# An antibody against a CHRD domain: reading the interface

The binder covers a face of β-strands and neighbouring loops, where aromatic side chains lie among exposed acidic ones. This surface belongs to a CHRD domain-containing protein from Aurantiacibacter atlanticus, and the binder is an antibody Fv. All structures and binding outcomes here come from computation, not measurement.

Target sequence: MVLAQPVMAQQSVFIGVPMFSEYVPGNGGQENAAGDFDSEFDSANSRICYYLELNGVRNPIGLAIHRGEEGENGPQVVSLTLPNSPDEETCVTVDGDLIAEMAGARDDFYIIVTTPGNSDGAIRGQLSH

Starting antibody: VH: QVQLLESGAVLARPGTSVKISCKASGFTFTMRSPHWVKQRPGQGLEWIGGNDHDYRPAMYDPKFQGRVTITADTSTSTVFMELSSLRSEDTAVYYCARNGLLGFNYWGQGTLVTVSS VL: DIQMTQSPSSLSASVGDRVTITCKASQDIRNYVSWYQQKPEKAPKSLIYYAHLRTDGVPSRFSGSGSGTDYTLTISSLQPEDFATYYCLQHYSIPGTFGGGTKVEIK

Computed backbone of the complex, before any changes:
């Protein structure tokens, strides 16, 4: 009997996402806010690990990945944990097939940081950036 | 907090090699590997090379064709630049800088390399 | 490669003057331009990123503007500590390229 590794098993993919208020549709973002999301998408281990650096974002309360093209709002597909500091690596468990989909179709997904005043995101960036 | 600490000044002879280092802390090294920037005395800044997490292997400015090798040791969060076949025009300060998606927002203190006979 | 043409190469101005430095890219860089200040024998310091956003701790007299291929750094009221050389950088595509620099001298 021969068992082969599935061909679709992937190595980790590193995804960096600059986020800006200007990318939030309808001028919904927080003026002069920006951020960096640096991540490793590990579909084989069902894991996304990341660092988040924020500049000028007031009262961040959420970090999430949504399905949607540039200029469109769409449904949340991943809830991420807001790191306590830019020095903290944070990891969340995410379905491996979803990780692979996001890594393979980066233009179709975006990340947001939400605040009480900016429910569609204070800052936003496409995974393809 | 992000810190980049470069190795000390080097005096080298023409035709030899130099290897300098940049130790990083305060971020995941494999996601934001530092890049290298050259500045000759009294001159401007020029990018040498670096790794982007979307580009493997490292990318280099063609001007350093075949003479520069950028490597990393993730266990110590240290990036290295080796420059071979040294020439007098390689006398410069070499900065490491974290490649952020917002530009080069953190810089090392610079390593002076002096190439003289 | 994207070329960055920075002007002027040097200028001399008085304390309180408005100073304008420009960079022109050889193609659209979608605001992926950053500005740096370098004082003698020091590492560069980030001032502006994404064409117009100030790096944390940078005085409000520094501002950036522009779009497409044409970008500007402005110092609204020059101070003695602003004596330095200024560089733009495009980081839209690899290789990243710096402008040639602008040396600002205070009269």
């Amino acid at each position: 009997m021969v068992l082969a590794q599935p061909v679709m098993a992937q190595q980790s993919v590193f995804i960096g996402v600059p986020m800006f208020s200007e990318y939030v549709p309808g001028n919904g973002g927080q003026e002069n806010a920006a951020g960096d999301f640096d991540s490793e998408f590990d579909s084989a281990n069902s894991r996304i690990c990341y660092y988040l650096e924020l500049n000028g974002v007031r009262n961040p309360i959420g970090l999430a990945i949504h399905r949607g093209e540039e200029g469109e709002n769409g449904p949340q597909v991943v809830s991420l944990t807001l790191p306590n500091s830019p020095d903290e690596e944070t990891c969340v468990t995410v379905d491996g097939d979803l990780i692979a989909e996001m890594a393979g179709a980066r233009d179709d997904f975006y990340i947001i940081v939400t605040t009480p005043g900016n429910s569609d995101g204070a800052i936003r960036g496409q995974l393809s950036h | 907090q992000v810190q980049l600490l470069e190795s000390g000044a080097v005096l080298a002879r023409p035709g030899t090699s130099v290897k300098i280092s940049c130790k990083a802390s305060g971020f995941t090294f494999t996601m934001r590997s530092p890049h290298w920037v050259k500045q000759r005395p009294g001159q401007g800044l020029e990018w040498i090379g670096g790794n982007d997490h979307d580009y493997r292997p490292a990318m280099y400015d063609p001007k350093f064709q075949g003479r520069v090798t950028i490597t990393a040791d993730t266990s110590t969060s240290t990036v290295f630049m080796e420059l071979s076949s040294l020439r007098s025009e390689d006398t410069a300060v070499y900065y490491c800088a974290r490649n952020g998606l917002l530009g080069f927002n953190y810089w090392g203190q610079g390593t002076l390399v002096t190439v003289s006979s | 490669d994207i070329q960055m043409t920075q002007s002027p190469s040097s200028l001399s101005a008085s304390v309180g003057d408005r100073v304008t430095i420009t960079c022109k890219a050889s193609q659209d860089i979608r605001n992926y331009v950053s500005w740096y200040q370098q004082k003698p024998e020091k590492a560069p310091k980030s001032l502006i990123y994404y064409a117009h956003l100030r790096t944390d701790g940078v005085p409000s007299r520094f501002s950036g503007s522009g779009s497409g291929t044409d970008y500007t750094l402005t110092i609204s009221s020059l101070q003695p500590e602003d004596f330095a050389t200024y560089y733009c950088l495009q980081h839209y595509s690899i290789p990243g390229t710096f402008g040639g620099g602008t040396k600002v001298e205070i009269k």

Numbering runs sequentially along each chain, not by an antibody convention. Each candidate is built on and compared with the current lead, initially the starting antibody.

## Heavy-chain CDR3 and the strand face

The first candidate changes heavy-chain leucine 101 to asparagine and light-chain tyrosine 50 to isoleucine. The leucine packs against target Gly16, Val17, Pro18 and Asp36; the tyrosine lies on target Phe20 and hydrogen-bonds to Tyr23. Predicted affinity is lower. The pose shifts and the asparagine bonds to target Asp36 and Asp38, but isoleucine, lacking a hydroxyl, loses the Tyr23 bond. Either substitution could be responsible.

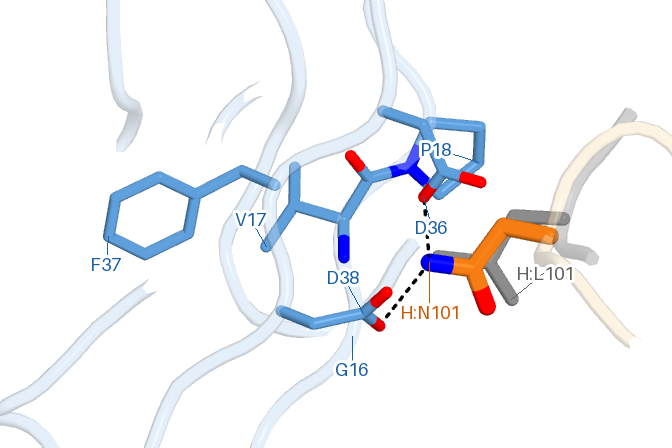
Heavy-chain leucine 101 to asparagine near target Pro18, Asp36 and Asp38, with the old side chain gray, the new orange and target residues blue. Dashes in these pictures mark polar contacts in a single prediction; the text goes by what most predictions agree on, which may be fewer bonds.

Changing only heavy-chain leucine 101 to serine tests the same pocket. Predicted affinity is about the same, and the lead stays. Serine hydrogen-bonds to target Asp36 and touches Pro18 and Phe20, perhaps offsetting the lost leucine packing.

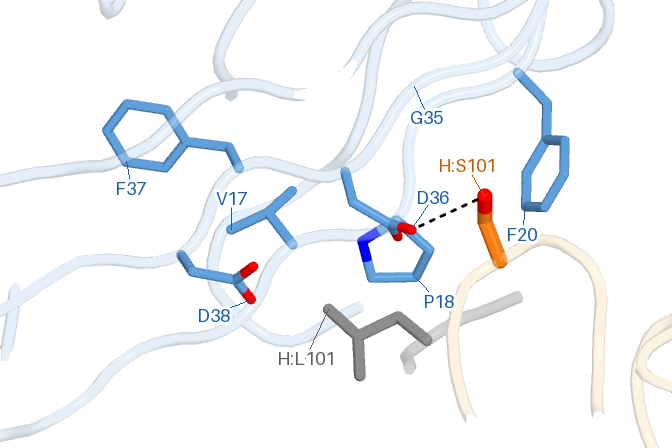
Heavy-chain leucine 101 to serine beside target Pro18, Phe20 and Asp36.

## The flanks of the heavy and light chains

Heavy-chain glycine 26 to histidine and tyrosine 106 to leucine accompany light-chain tyrosine 49 to tryptophan. The heavy-chain originals graze target Asp87 and Glu53 respectively, while Tyr49 rests on target Phe20 and Ala34. The combination is predicted to bind worse. Neither new heavy-chain residue holds a contact, tryptophan trades Phe20 for target Asn55, and heavy-chain Arg98 loses its salt bridge to target Glu53.

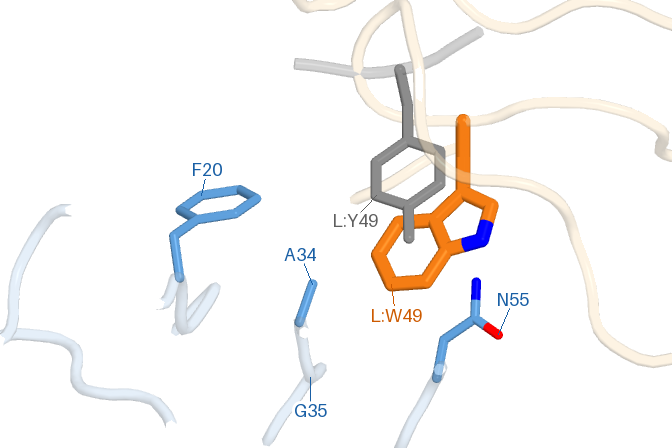
Light-chain tyrosine 49 to tryptophan near target Phe20, Ala34 and Asn55.

Heavy-chain methionine 31 to isoleucine alters a residue spanning target Phe14, Asp38, Ser39, Glu40 and Tyr51. The substitution is predicted to be tolerated, without gain, and is not retained. The shorter side chain keeps Asp38 and Tyr51, which may be sufficient.

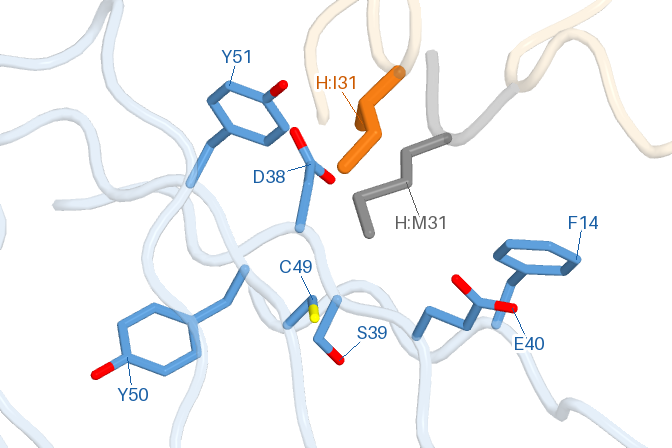
Heavy-chain methionine 31 to isoleucine near target Phe14, Asp38 and Tyr51.

Another candidate pairs heavy-chain glycine 26 to arginine, at the fringe by target Asp87, with light-chain tyrosine 50 to methionine, over target Phe20 and Tyr23. It is strongly disfavored by the calculation. Arginine forms a salt bridge with Asp87 and methionine keeps Phe20, but the light chain's hydrogen bonds to target Glu22 and Tyr23 disappear. These losses may outweigh an exposed ion pair.

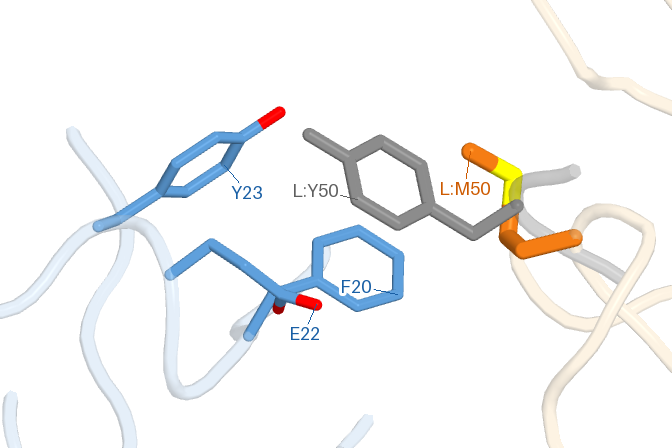
Light-chain tyrosine 50 to methionine beside target Phe20, Glu22 and Tyr23.

## Around the target's Phe20 and Tyr23

Heavy-chain leucine 102 to phenylalanine joins light-chain tyrosine 32 to isoleucine and tyrosine 49 to phenylalanine. The originals contact, in order, target Phe20 and Asp36, Tyr23, and Phe20 and Ala34. Together the substitutions are expected to hurt. Both new rings reach target Ala34 but miss Phe20, and the isoleucine makes no lasting contact. Uncovering Phe20 is one plausible cost.

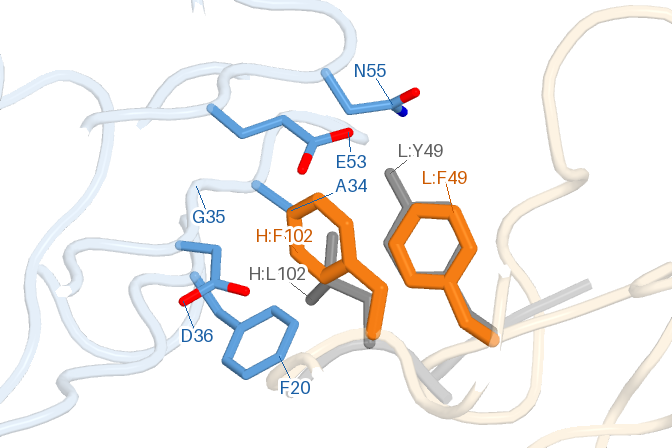
Heavy-chain leucine 102 and light-chain tyrosine 49, each to phenylalanine, near target Phe20 and Ala34.

Light-chain tyrosine 32 to leucine and tyrosine 49 to asparagine replace the partners of target Tyr23 and of Phe20 and Ala34. Predicted affinity is much lower. No reliable pose emerges, so new contacts cannot be read.

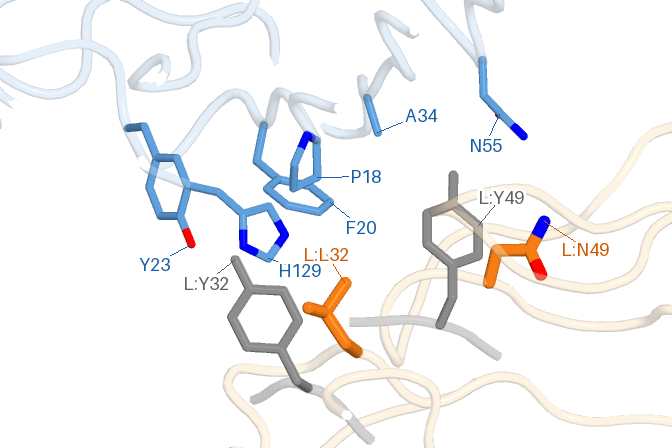
Light-chain tyrosine 32 to leucine and tyrosine 49 to asparagine, with target Phe20, Tyr23 and Ala34.

Light-chain tyrosine 49 to asparagine is then tried alone, again removing the ring over target Phe20 and Ala34. This too is predicted to bind far worse. Asparagine holds no contact, and neighbouring bonds to target Glu22 and Tyr23 vanish. The large framework side chain probably helps seat the light chain.

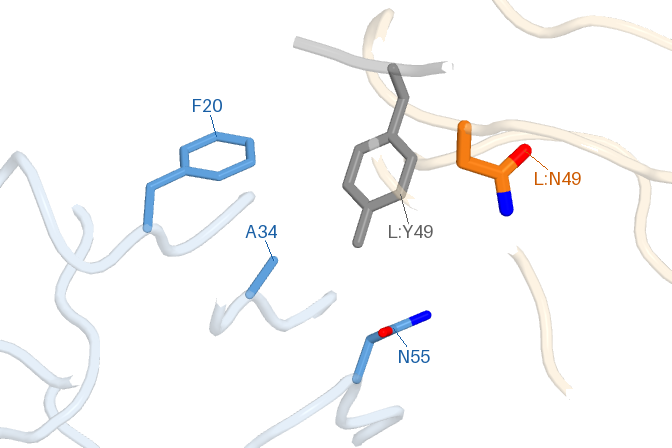
Light-chain tyrosine 49 to asparagine near target Phe20, Ala34 and Asn55.

## Heavy-chain loops over Phe14 and the acidic patch

Heavy-chain arginine 56 to lysine modifies a residue that only brushes target Phe14. Predicted affinity is essentially unchanged, and the lead stands. Lysine packs against Phe14 and preserves the charge, apparently an even exchange.

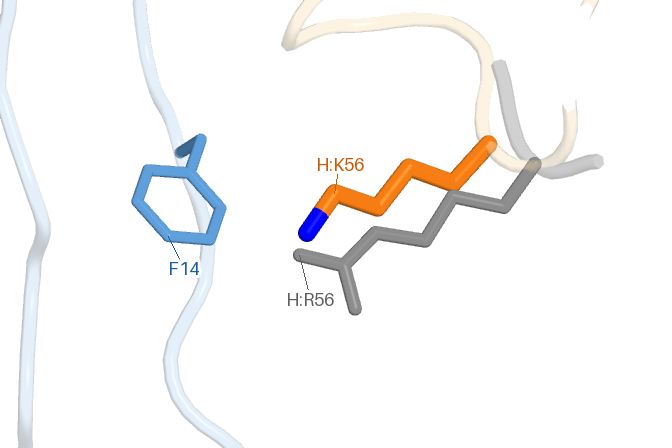
Heavy-chain arginine 56 to lysine beside target Phe14.

The next candidate combines heavy-chain methionine 31 to isoleucine, arginine 32 to glutamine and glycine 103 to tyrosine. The methionine covers the patch around target Tyr51, the arginine forms salt bridges with target Asp36, Asp38 and Glu53, and the glycine has no steady contact. Predicted affinity is higher, and this becomes the current lead.

Isoleucine now reaches target Cys49, glutamine bonds to Asp38 and packs on Tyr51, and tyrosine bonds to and packs against Glu53. Neutral donors may satisfy these carboxylates at a lower desolvation cost than arginine. Isoleucine alone made no difference, but the individual contributions here are unresolved.

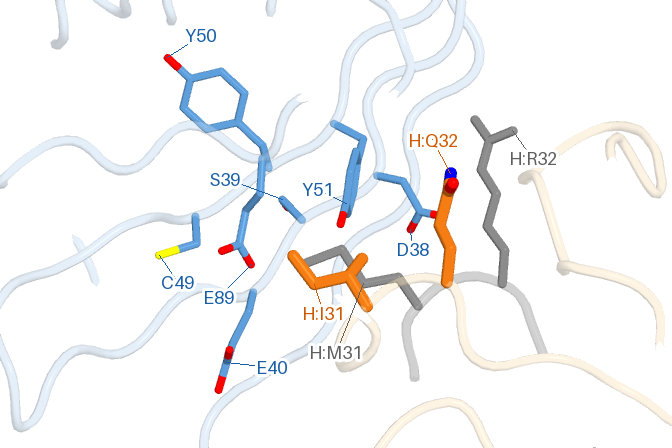
Heavy-chain methionine 31 to isoleucine and arginine 32 to glutamine near target Asp38, Cys49 and Tyr51.

Heavy-chain asparagine 99 to valine changes a residue with only slight contact to target Asp38. The substitution is disfavored by the calculation. Valine holds no contact, the pose shifts, and packing on target Cys49, Asp87 and Glu89 is lost. The asparagine may support the loop's shape.

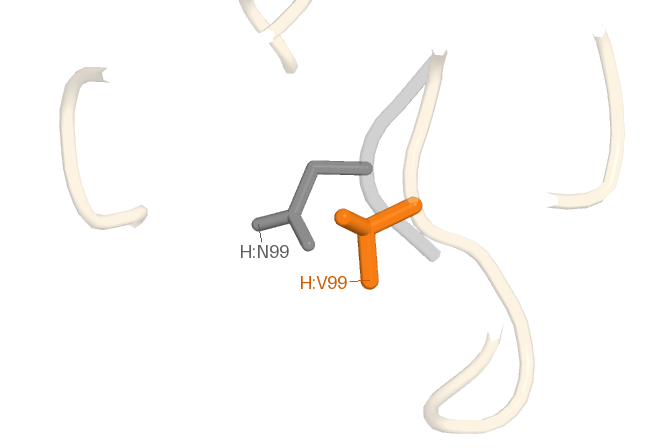
Heavy-chain asparagine 99 to valine, with the old binder laid onto the new pose and no target residue close enough to draw.

Heavy-chain leucine 101 to serine returns in this new background, where leucine still lies on target Gly16, Val17, Pro18 and Asp36. It is now predicted to be advantageous and enters the current lead. Serine hydrogen-bonds to target Asp36 and Asp38, while heavy-chain Leu102 regains target Phe20. With heavy-chain Arg32 gone, the aspartates may have more use for a small donor, which would explain why the same substitution was neutral earlier.

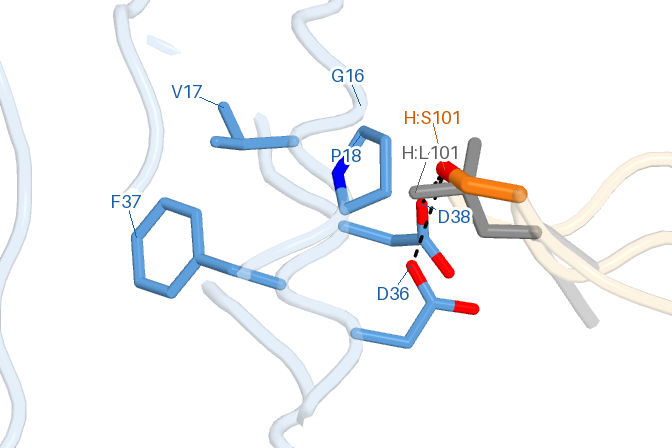
Heavy-chain leucine 101 to serine near target Asp36 and Asp38.

## From Asp36 out to Asn55 and Asp87

Heavy-chain phenylalanine 27 to isoleucine and serine 101 to arginine come with light-chain arginine 54 to glutamine. The phenylalanine grazes target Tyr51, the serine bonds to Asp36 and Asp38, and the arginine has a backbone bond with Asn55. The set is predicted to be severely damaging. Arg101 stretches across target Gly16 to Pro18 without forming a salt bridge, glutamine loses Asn55, and isoleucine only skims target Asp87. The long cation may fit poorly, though it is not tested alone.

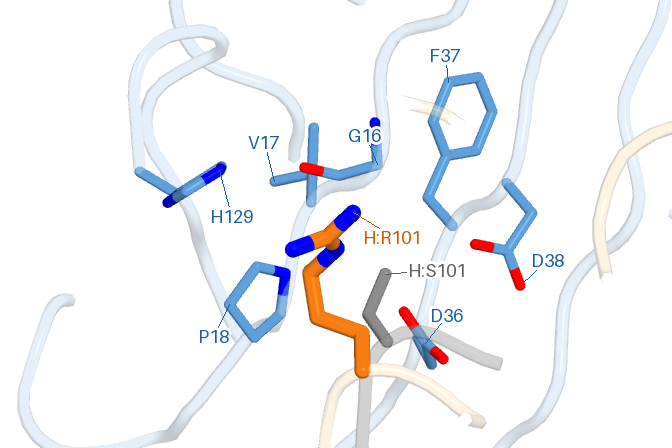
Heavy-chain serine 101 to arginine near target Gly16, Pro18 and Asp36.

Heavy-chain arginine 98 to tyrosine and serine 101 to lysine are combined with light-chain tyrosine 50 to isoleucine. In the lead, these positions engage target Asp87 by a salt bridge, Asp36 and Asp38 by hydrogen bonds, and Phe20 and Glu22 by packing and a hydrogen bond. The candidate is predicted to bind much worse. Its pose is too uncertain for contacts to explain why.

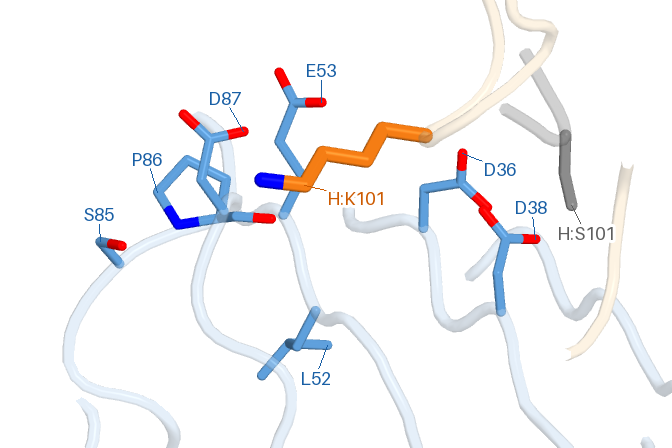
Heavy-chain serine 101 to lysine, with the variant laid onto the earlier design's pose and target Asp36 and Asp38 drawn.

Heavy-chain arginine 98 to lysine and light-chain tyrosine 49 to serine shorten the partners of target Asp87 and Asn55, respectively. Predicted affinity is far lower. Neither replacement keeps a steady contact, suggesting that retaining a charge or hydroxyl is not enough without reach.

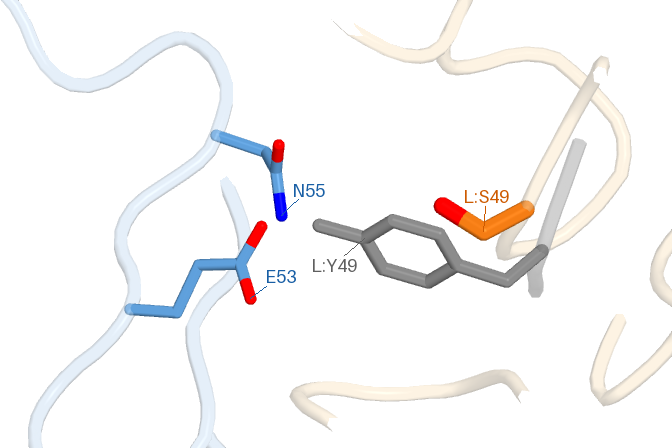
Light-chain tyrosine 49 to serine near target Glu53 and Asn55.

## Heavy-chain CDR1 beside Tyr51 and Glu89

Heavy-chain threonine 28 to methionine, glutamine 32 to asparagine and tyrosine 55 to serine are made together. Threonine bonds to target Tyr51 and Glu89, glutamine engages Asp38 and Tyr51, and tyrosine has no stable partner. They are expected to hurt badly. The pose shifts: methionine packs without the hydrogen bonds, asparagine scarcely reaches Asp38, and serine brushes target Phe14. Lost polar anchoring is a likely cause.

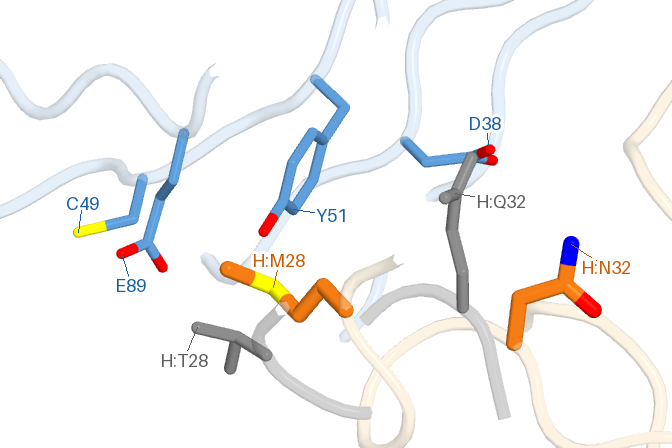
Heavy-chain threonine 28 to methionine and glutamine 32 to asparagine near target Asp38, Tyr51 and Glu89.

Heavy-chain threonine 28 to asparagine, at the same Tyr51 and Glu89 site, is paired with light-chain isoleucine 94 to threonine, which starts with no steady target contact. The pair is predicted to bind better and becomes the current lead. Asparagine keeps the hydrogen bonds and adds packing on both target residues, while heavy-chain Ser101 gains a backbone bond with target Asp38. The new threonine makes no steady contact, so asparagine is the likelier contributor, though it is not isolated.

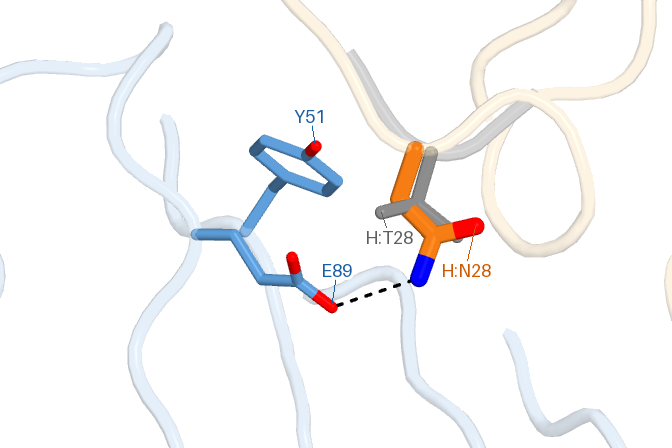
Heavy-chain threonine 28 to asparagine beside target Tyr51 and Glu89.

## What this surface asks of a binder

The best design carries heavy-chain Asn28, Ile31, Gln32, Ser101 and Tyr103 with light-chain Thr94. Its interface is modelled confidently, and it is predicted to bind far better than the starting antibody.

Final antibody: VH: QVQLLESGAVLARPGTSVKISCKASGFNFTIQSPHWVKQRPGQGLEWIGGNDHDYRPAMYDPKFQGRVTITADTSTSTVFMELSSLRSEDTAVYYCARNGSLYFNYWGQGTLVTVSS VL: DIQMTQSPSSLSASVGDRVTITCKASQDIRNYVSWYQQKPEKAPKSLIYYAHLRTDGVPSRFSGSGSGTDYTLTISSLQPEDFATYYCLQHYSTPGTFGGGTKVEIK

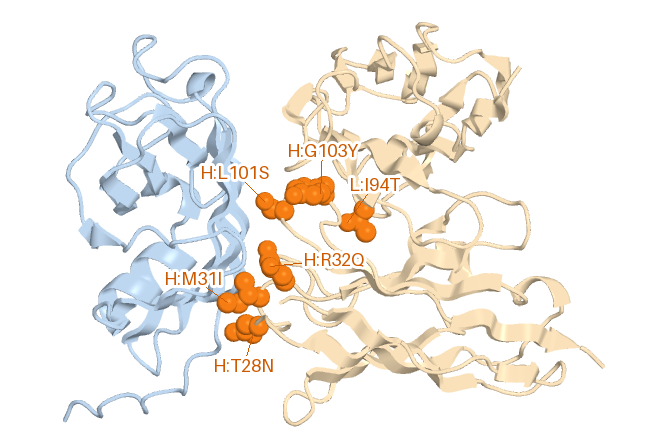
The final complex, target pale blue and binder pale orange, with side chains that differ from the start as orange spheres.

The predictions favor neutral hydrogen-bond donors over the target's acidic centre: heavy-chain Gln32 for Asp38, a small Ser101 for Asp36, and Tyr103 for Glu53. They favor an amide at heavy-chain 28 beside target Tyr51 and Glu89, and a hydrophobic residue at 31 between target Phe14 and Tyr51. Salt bridges persist at the rim, from heavy-chain Arg98 to target Asp87 and Asp54 to target Arg106. Heavy-chain Leu102 and light-chain Tyr50 cover target Phe20, while light-chain Tyr49 reaches target Asn55.

The clearest changes to avoid, each disfavored on its own, are asparagine at light-chain 49 and valine at heavy-chain 99. On evidence from combinations only, the calculations also discourage replacing light-chain Tyr32, light-chain Tyr50 or heavy-chain Arg98, and placing a long cation at heavy-chain 101, however acidic its surroundings.